# Shaping a minibinder against YoeB

The target is the putative mRNA interferase YoeB from Alphaproteobacteria, and the binder is a 73-residue miniprotein. All structures and outcomes here are computed predictions, plausible but untested by experiment.

Target sequence: MRLIFSDEAWEDYLYWAKSDEKIAEKFSGRIHDLIKQCKRTPFQGIGKPEALKGDLSGWWSRRITQSDRMVYRVTGSGEAQSLEIAQLRYHY

Starting design: QDRVSAEFDLDPAVVELIKEGAADGIPYRAVARLARGFASLSGTERIAPVDVRAAISYLRRIVLDDEDDEDDQ

Modelled complex:
């Protein structure tokens, strides 16, 4: 399964990684765990995976923190599947 | 708001949709940024109204209607 970040999601990831050592270890590690589980079980596992509805049909969310969620979808089929990540941090 | 419109190169129809969300308390920049992510992953060059509606729908859930998932415990 290919891993695809939007530019915005990549900026979110770097935000966590550039934080102080304790925050980076905790939340970058959390994000890595979420991605690892998505590759194995896209719609089950940690972070209370939730299917989004309406205009977001096909998109899912998993919790990173109380207010920050990974917004993602799985596209393609078989070995050509991709995990596409649209956001990793809430922006006020 | 005009700075955000220029930063994200937003069409007038998109700007109006984002303004409607902002009037409901959904931050203008948050909508624009998430909609950009949706557009980028869909392979489009410009943010479309569908991207904005999806962003507003999501953000409304976590900003306005989300009663904190911890309260469901």
């Amino acid at each position: 399964m290919r891993l695809i970040f939007s530019d915005e999601a990549w900026e979110d990831y770097l935000y966590w990684a550039k934080s102080d050592e304790k925050i980076a270890e905790k939340f970058s590690g959390r994000i890595h765990d979420l991605i690892k589980q998505c590759k194995r079980t896209p719609f089950q596992g940690i972070g209370k995976p939730e299917a989004l509805k309406g205009d977001l049909s096909g998109w899912w969310s998993r919790r990173i923190t109380q207010s920050d969620r990974m917004v993602y979808r799985v596209t393609g089929s078989g070995e050509a599947q991709s995990l596409e990540i649209a956001q990793l941090r809430y922006h006020y | 708001q005009d700075r955000v419109s220029a930063e994200f190169d937003l069409d007038p129809a998109v700007v109006e949709l984002i303004k409607e969300g902002a009037a409901d308390g959904i931050p203008y920049r948050a909508v624009a940024r998430l909609a950009r992510g949706f557009a980028s992953l869909s392979g489009t060059e410009r943010i479309a109204p569908v991207d904005v509606r999806a962003a507003i729908s999501y953000l409304r859930r976590i900003v306005l209607d989300d009663e904190d998932d911890e309260d469901d415990q």

The starting design rests on its third and fourth helices. On helix 3, R33 and R36 pair with the target's acidic E8, E11 and D12, while F38 and L41 cover a strand surface around target W59 and A86. On helix 4, Y58 lies against target L52, L56 and V71, and R61 forms a salt bridge with target E50. Each design is made from the best one so far, the template.

## 1. Y58->W and V63->K

If Y58->W and V63->K are made, binding is predicted to be better. The tryptophan keeps the tyrosine's hydrophobic partners, reaches target S61 and R69, and hydrogen bonds to Q87. K63 only grazes target Y90, where valine packed. The larger ring is a plausible source of the gain, though the mutations are not tested apart. Both enter the template.

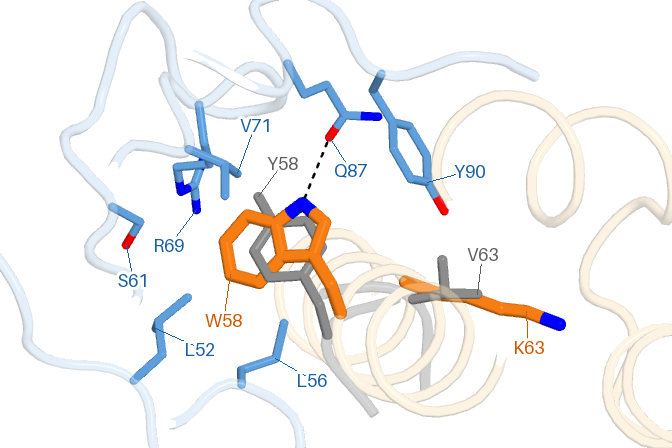
Y58->W and V63->K, with old side chains gray, new ones orange, and target residues, including L52, Q87 and Y90, blue. Dashes in these pictures mark polar contacts in a single prediction; the text counts only contacts that most of the models share.

## 2. L34->V, L41->A and W58->L

With L34->V, L41->A and W58->L, the modelled complex seems far more loosely bound. No reliable pose emerges. All three side chains shrink, probably stripping packing from target Q87, W59 and the L52 patch at once.

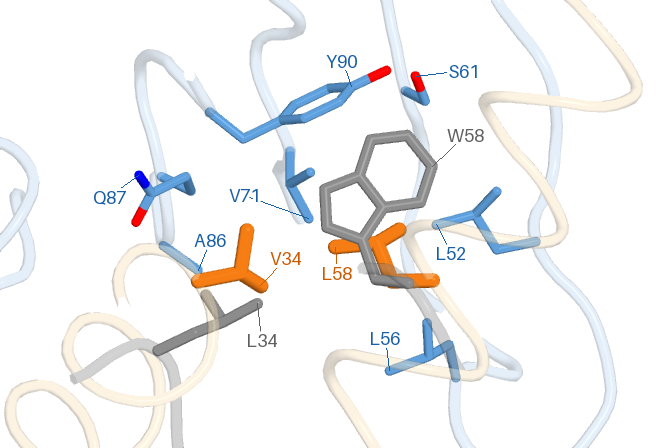
W58->L and L34->V beside target L52, V71 and Q87.

## 3. W58->F

For binding, W58->F is predicted to be very harmful. Phenylalanine packs against the same target residues but cannot hydrogen bond to Q87, and binder R53 and S57 lose packing too. This suggests that the indole's NH and its size both matter.

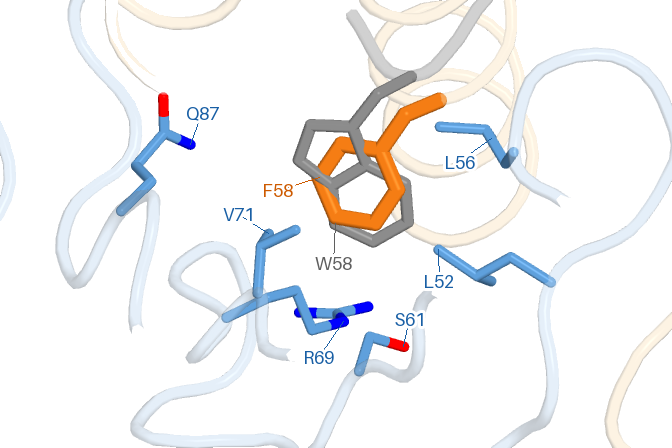
W58->F among target L52, L56, V71 and Q87.

## 4. S57->R

The S57->R mutant is expected to bind much less avidly than the template. Serine hydrogen bonds to target D55 and sits against L56, whereas arginine merely brushes G54 and D55. Despite its complementary charge, it seems too long for this close approach.

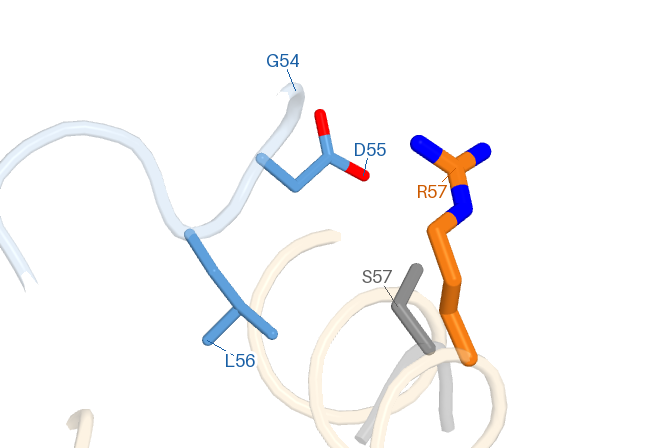
S57->R beside target G54, D55 and L56.

## 5. L41->D and D69->N

If L41->D and D69->N are made, predicted binding is far poorer, and the binder's placement becomes uncertain. Binder D69 hardly reaches target Q66 in the template, so suspicion falls on the charge replacing leucine, against target W59 and the acidic E84.

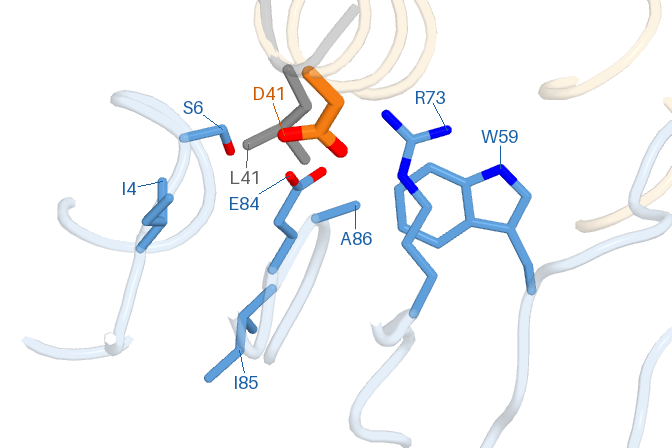
L41->D laid onto the template's pose, near target W59, E84 and A86.

## 6. I26->Y, L41->Y and S57->N

With I26->Y, L41->Y and S57->N, the computed complex looks much looser and has no dependable pose. Binder I26 has no stable contact to lose, but L41 and S57 both fit against the target. Larger replacements may crowd either site.

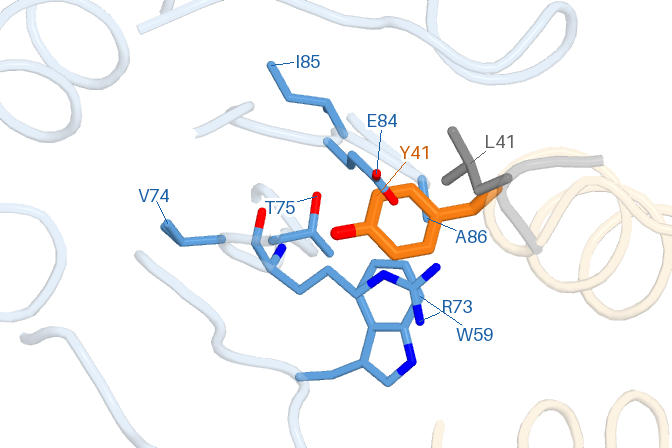
L41->Y laid onto the template's pose, near target W59, R73 and E84.

## 7. G37->N and R53->Y

Together, G37->N and R53->Y are predicted to harm binding severely. Tyrosine cannot keep arginine's salt bridge to target D55, and asparagine may be too big for the space glycine leaves by target S6 and E8. Without a trustworthy pose, both explanations are tentative.

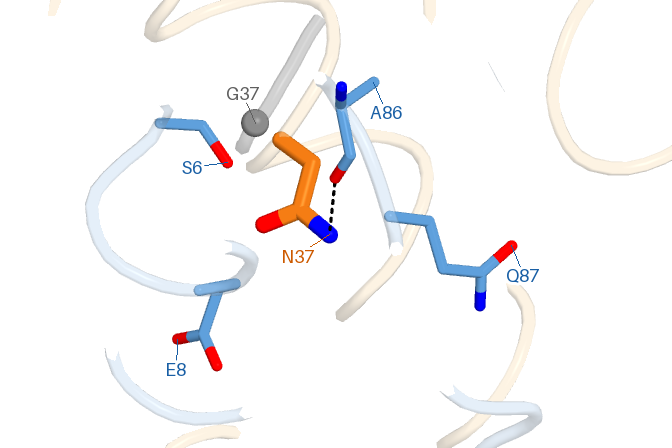
G37->N beside target S6, E8, A86 and Q87.

## 8. R61->Y

The R61->Y mutant is expected to bind less avidly than the template. The salt bridge to target E50 becomes a hydrogen bond, and binder R53 loses its bridge to target D55. A neutral hydroxyl appears to serve E50 less well than a positive charge.

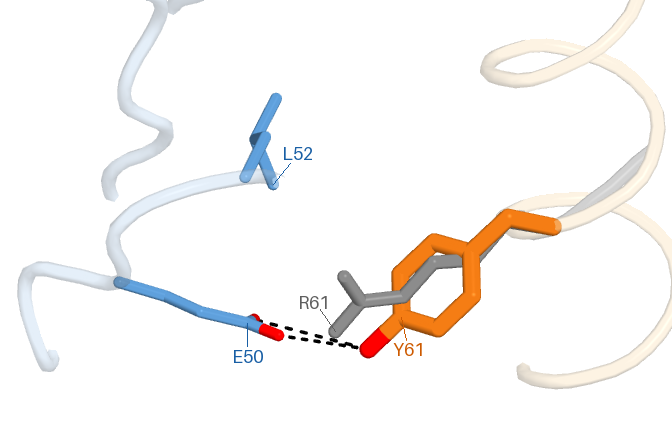
R61->Y beside target E50 and L52.

## 9. L41->F and R61->Y

If L41->F is made along with R61->Y, binding is predicted to be much poorer. Y61 again trades the salt bridge for a hydrogen bond. Phenylalanine keeps leucine's packing partners and adds target I4 and I85, but loses the backbone hydrogen bond to target R73. The drop exceeds that of R61->Y alone, so the ring probably fits worse despite touching more.

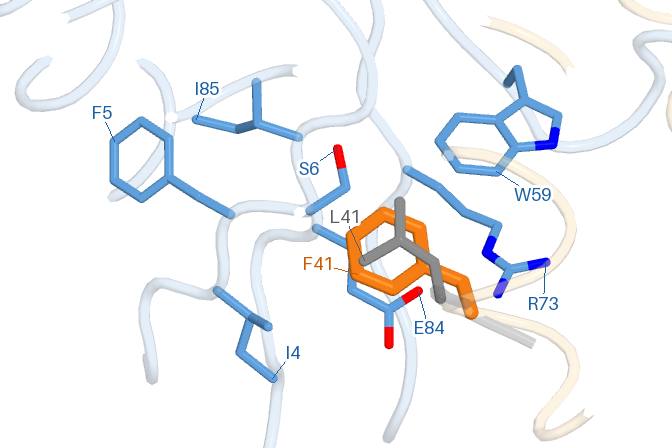
L41->F among target I4, W59, R73 and I85.

## 10. W58->M

With W58->M, the modelled complex seems far more loosely bound. Methionine keeps target L52, S61 and V71 and finds W59 and W60, but gives up L56, R69 and the Q87 hydrogen bond. The binder shifts, and its F38 leaves target L56. A flexible chain apparently cannot seat the helices as the rigid ring does.

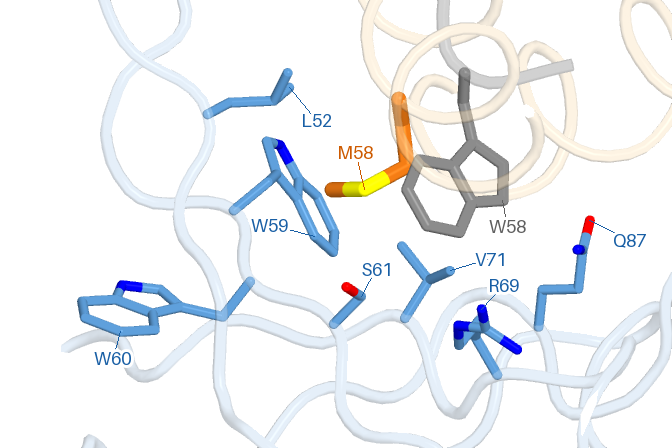
W58->M among target L52, W59, W60 and V71.

## 11. R53->D and W58->L

For binding, R53->D with W58->L is computed to be very damaging. Leucine retains only target L52 and V71, aspartate loses arginine's hold on target D55, and the binder moves. Lost packing and repulsion between the acids could both contribute.

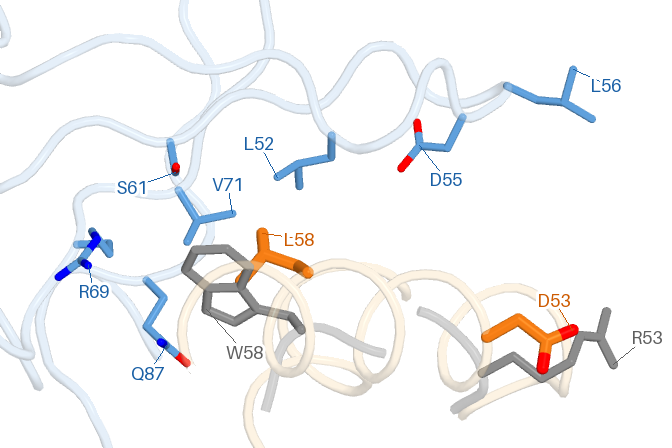
W58->L and R53->D near target L52, D55 and V71.

## 12. G37->S

The G37->S mutant is expected to bind more avidly than the template. Where glycine scarcely meets the target, serine hydrogen bonds to S6 and the backbone of A86 and rests against E8. A small hydroxyl seems to fill a polar gap without disturbing its neighbours. S37 joins the template.

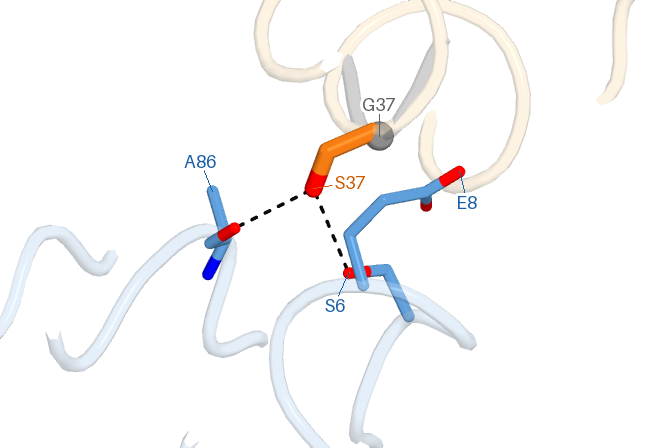
G37->S beside target S6, E8 and A86.

## 13. I62->R

If I62->R is made, predicted binding is comparable. Arginine keeps isoleucine's packing against target R69 and Y90 and adds a hydrogen bond to the S67 backbone. Its charge lies close to that of R69, which may cancel the benefit. The template keeps I62.

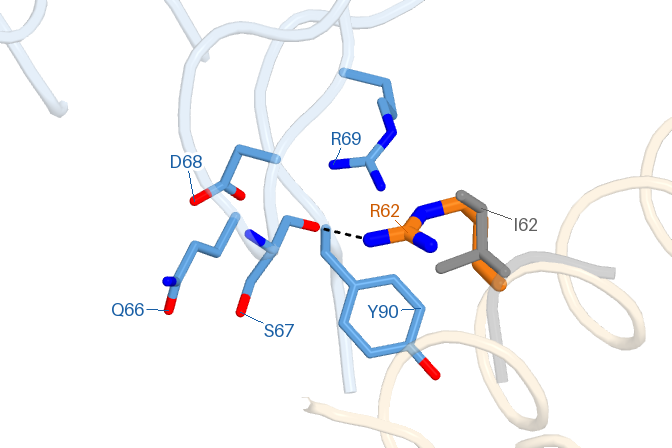
I62->R beside target S67, R69 and Y90.

## 14. R33->D and A54->E

With R33->D and A54->E, the predicted complex is far looser and lacks a convincing pose. In the template, R33 forms salt bridges with target E11 and D12 and hydrogen bonds to H91 and the E8 backbone, while A54 skims target D55 and L56. Both mutations put an acid near acids, so repulsion is a likely cause.

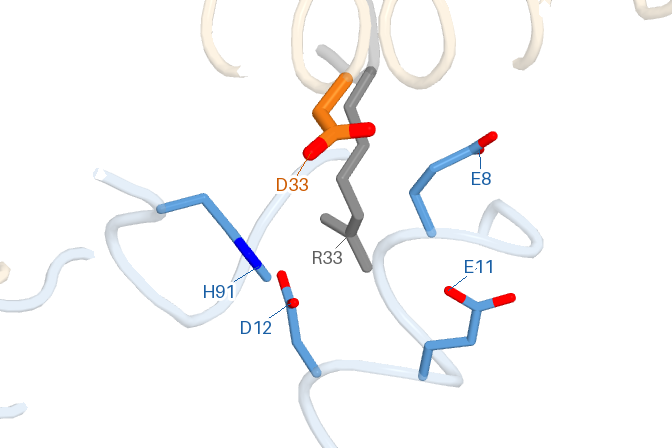
R33->D laid onto the template's pose, near target E8, E11, D12 and H91.

## 15. D9->G

For binding, D9->G is predicted to be inconsequential. This binder loop position makes no lasting target contact with either residue, and the mutation is not kept.

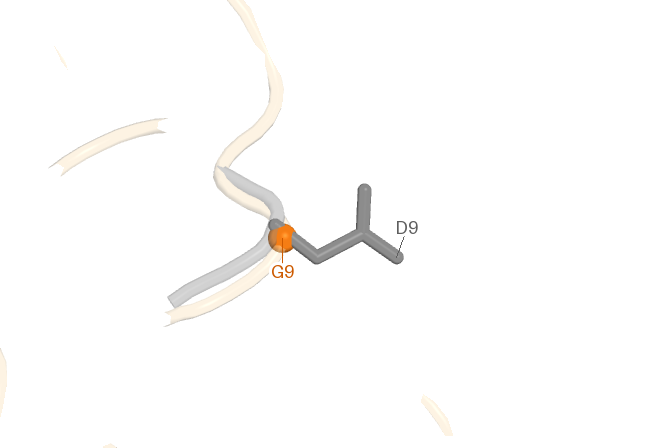
D9->G, with no target residue close enough to draw.

## 16. L41->A, R53->A and W58->L

The mutant carrying L41->A, R53->A and W58->L is expected to bind far less avidly, and it cannot be placed with confidence. Trimming the side chains that meet target W59, D55 and the L52 patch presumably undermines both helices.

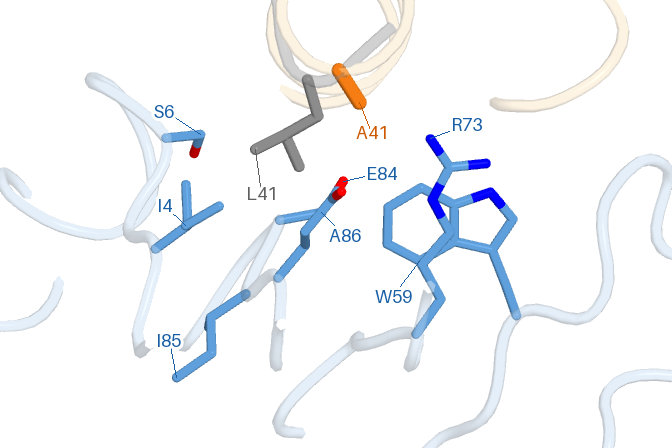
L41->A beside target S6, W59, E84 and A86.

## 17. T44->R, I62->R and D66->N

If T44->R, I62->R and D66->N are made, binding is predicted to improve. R62 repeats its contacts from design 13, position 44 still has no steady partner, and N66 grazes target Y90 as well as S67. Binder S42 gains a hydrogen bond to target R73, while binder R53 loses its salt bridge. Since I62->R alone is neutral, at least one other mutation seems necessary, but the contacts do not say which. All three are carried forward.

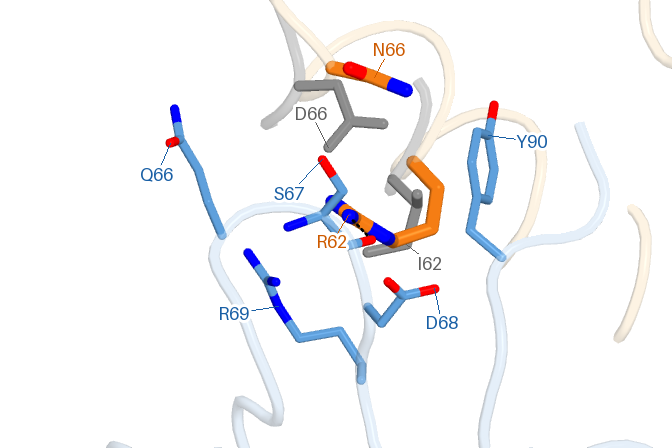
I62->R and D66->N near target S67, R69 and Y90.

## 18. D68->N

With D68->N, the modelled complex seems about as tightly bound. Neither residue at this binder loop position engages the target consistently, and the template stays as it is.

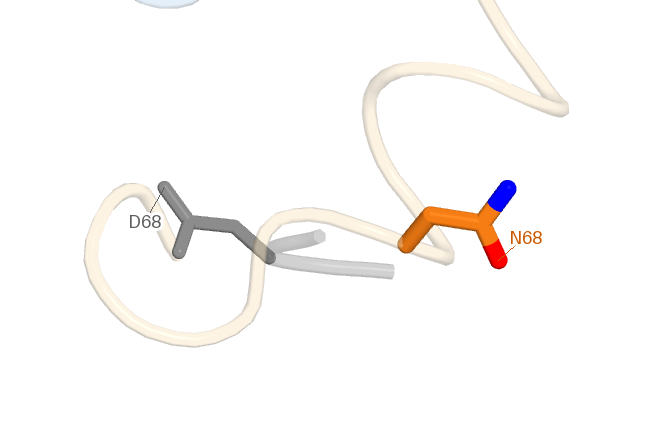
D68->N, with the old binder laid onto the new pose and no target residue close enough to draw.

## What this target wants

The best overall is design 17, which carries G37->S, T44->R, Y58->W, I62->R, V63->K and D66->N. Its interface is confidently modelled, and it is predicted to bind far better than the start.

Final design: QDRVSAEFDLDPAVVELIKEGAADGIPYRAVARLARSFASLSGRERIAPVDVRAAISWLRRRKLDNEDDEDDQ

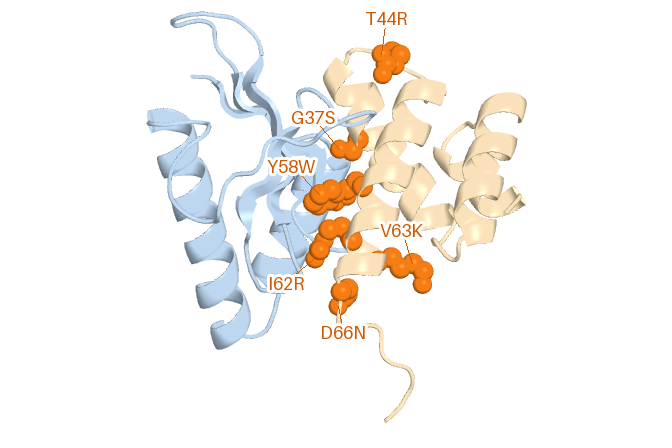
The final complex, with the target pale blue, the binder pale orange and side chains that differ from the start as orange spheres.

The predictions favor two hydrophobic anchors on the binder. Position 58 prefers tryptophan, which covers target L52, L56 and V71 while bonding to Q87; phenylalanine and methionine each fall far short. Position 41 does best with leucine against target W59 and A86, although every substitution there comes with other mutations. Binder F38 spans these patches but is untested.

Around the anchors, the predictions favor small polar residues where the chains come close: serine at 37 for target S6 and A86, and serine at 57 beside target D55 and L56. They also favor arginine facing the target's acids, at 61 for E50 and probably at 33 for E11 and D12. The salt bridge from binder R53 appears dispensable, since the best design lacks it.

The changes to avoid, on these predictions, are shrinking the anchors, crowding the close approaches and placing acids opposite acids. Removing a single acid from a loop away from the interface makes little difference.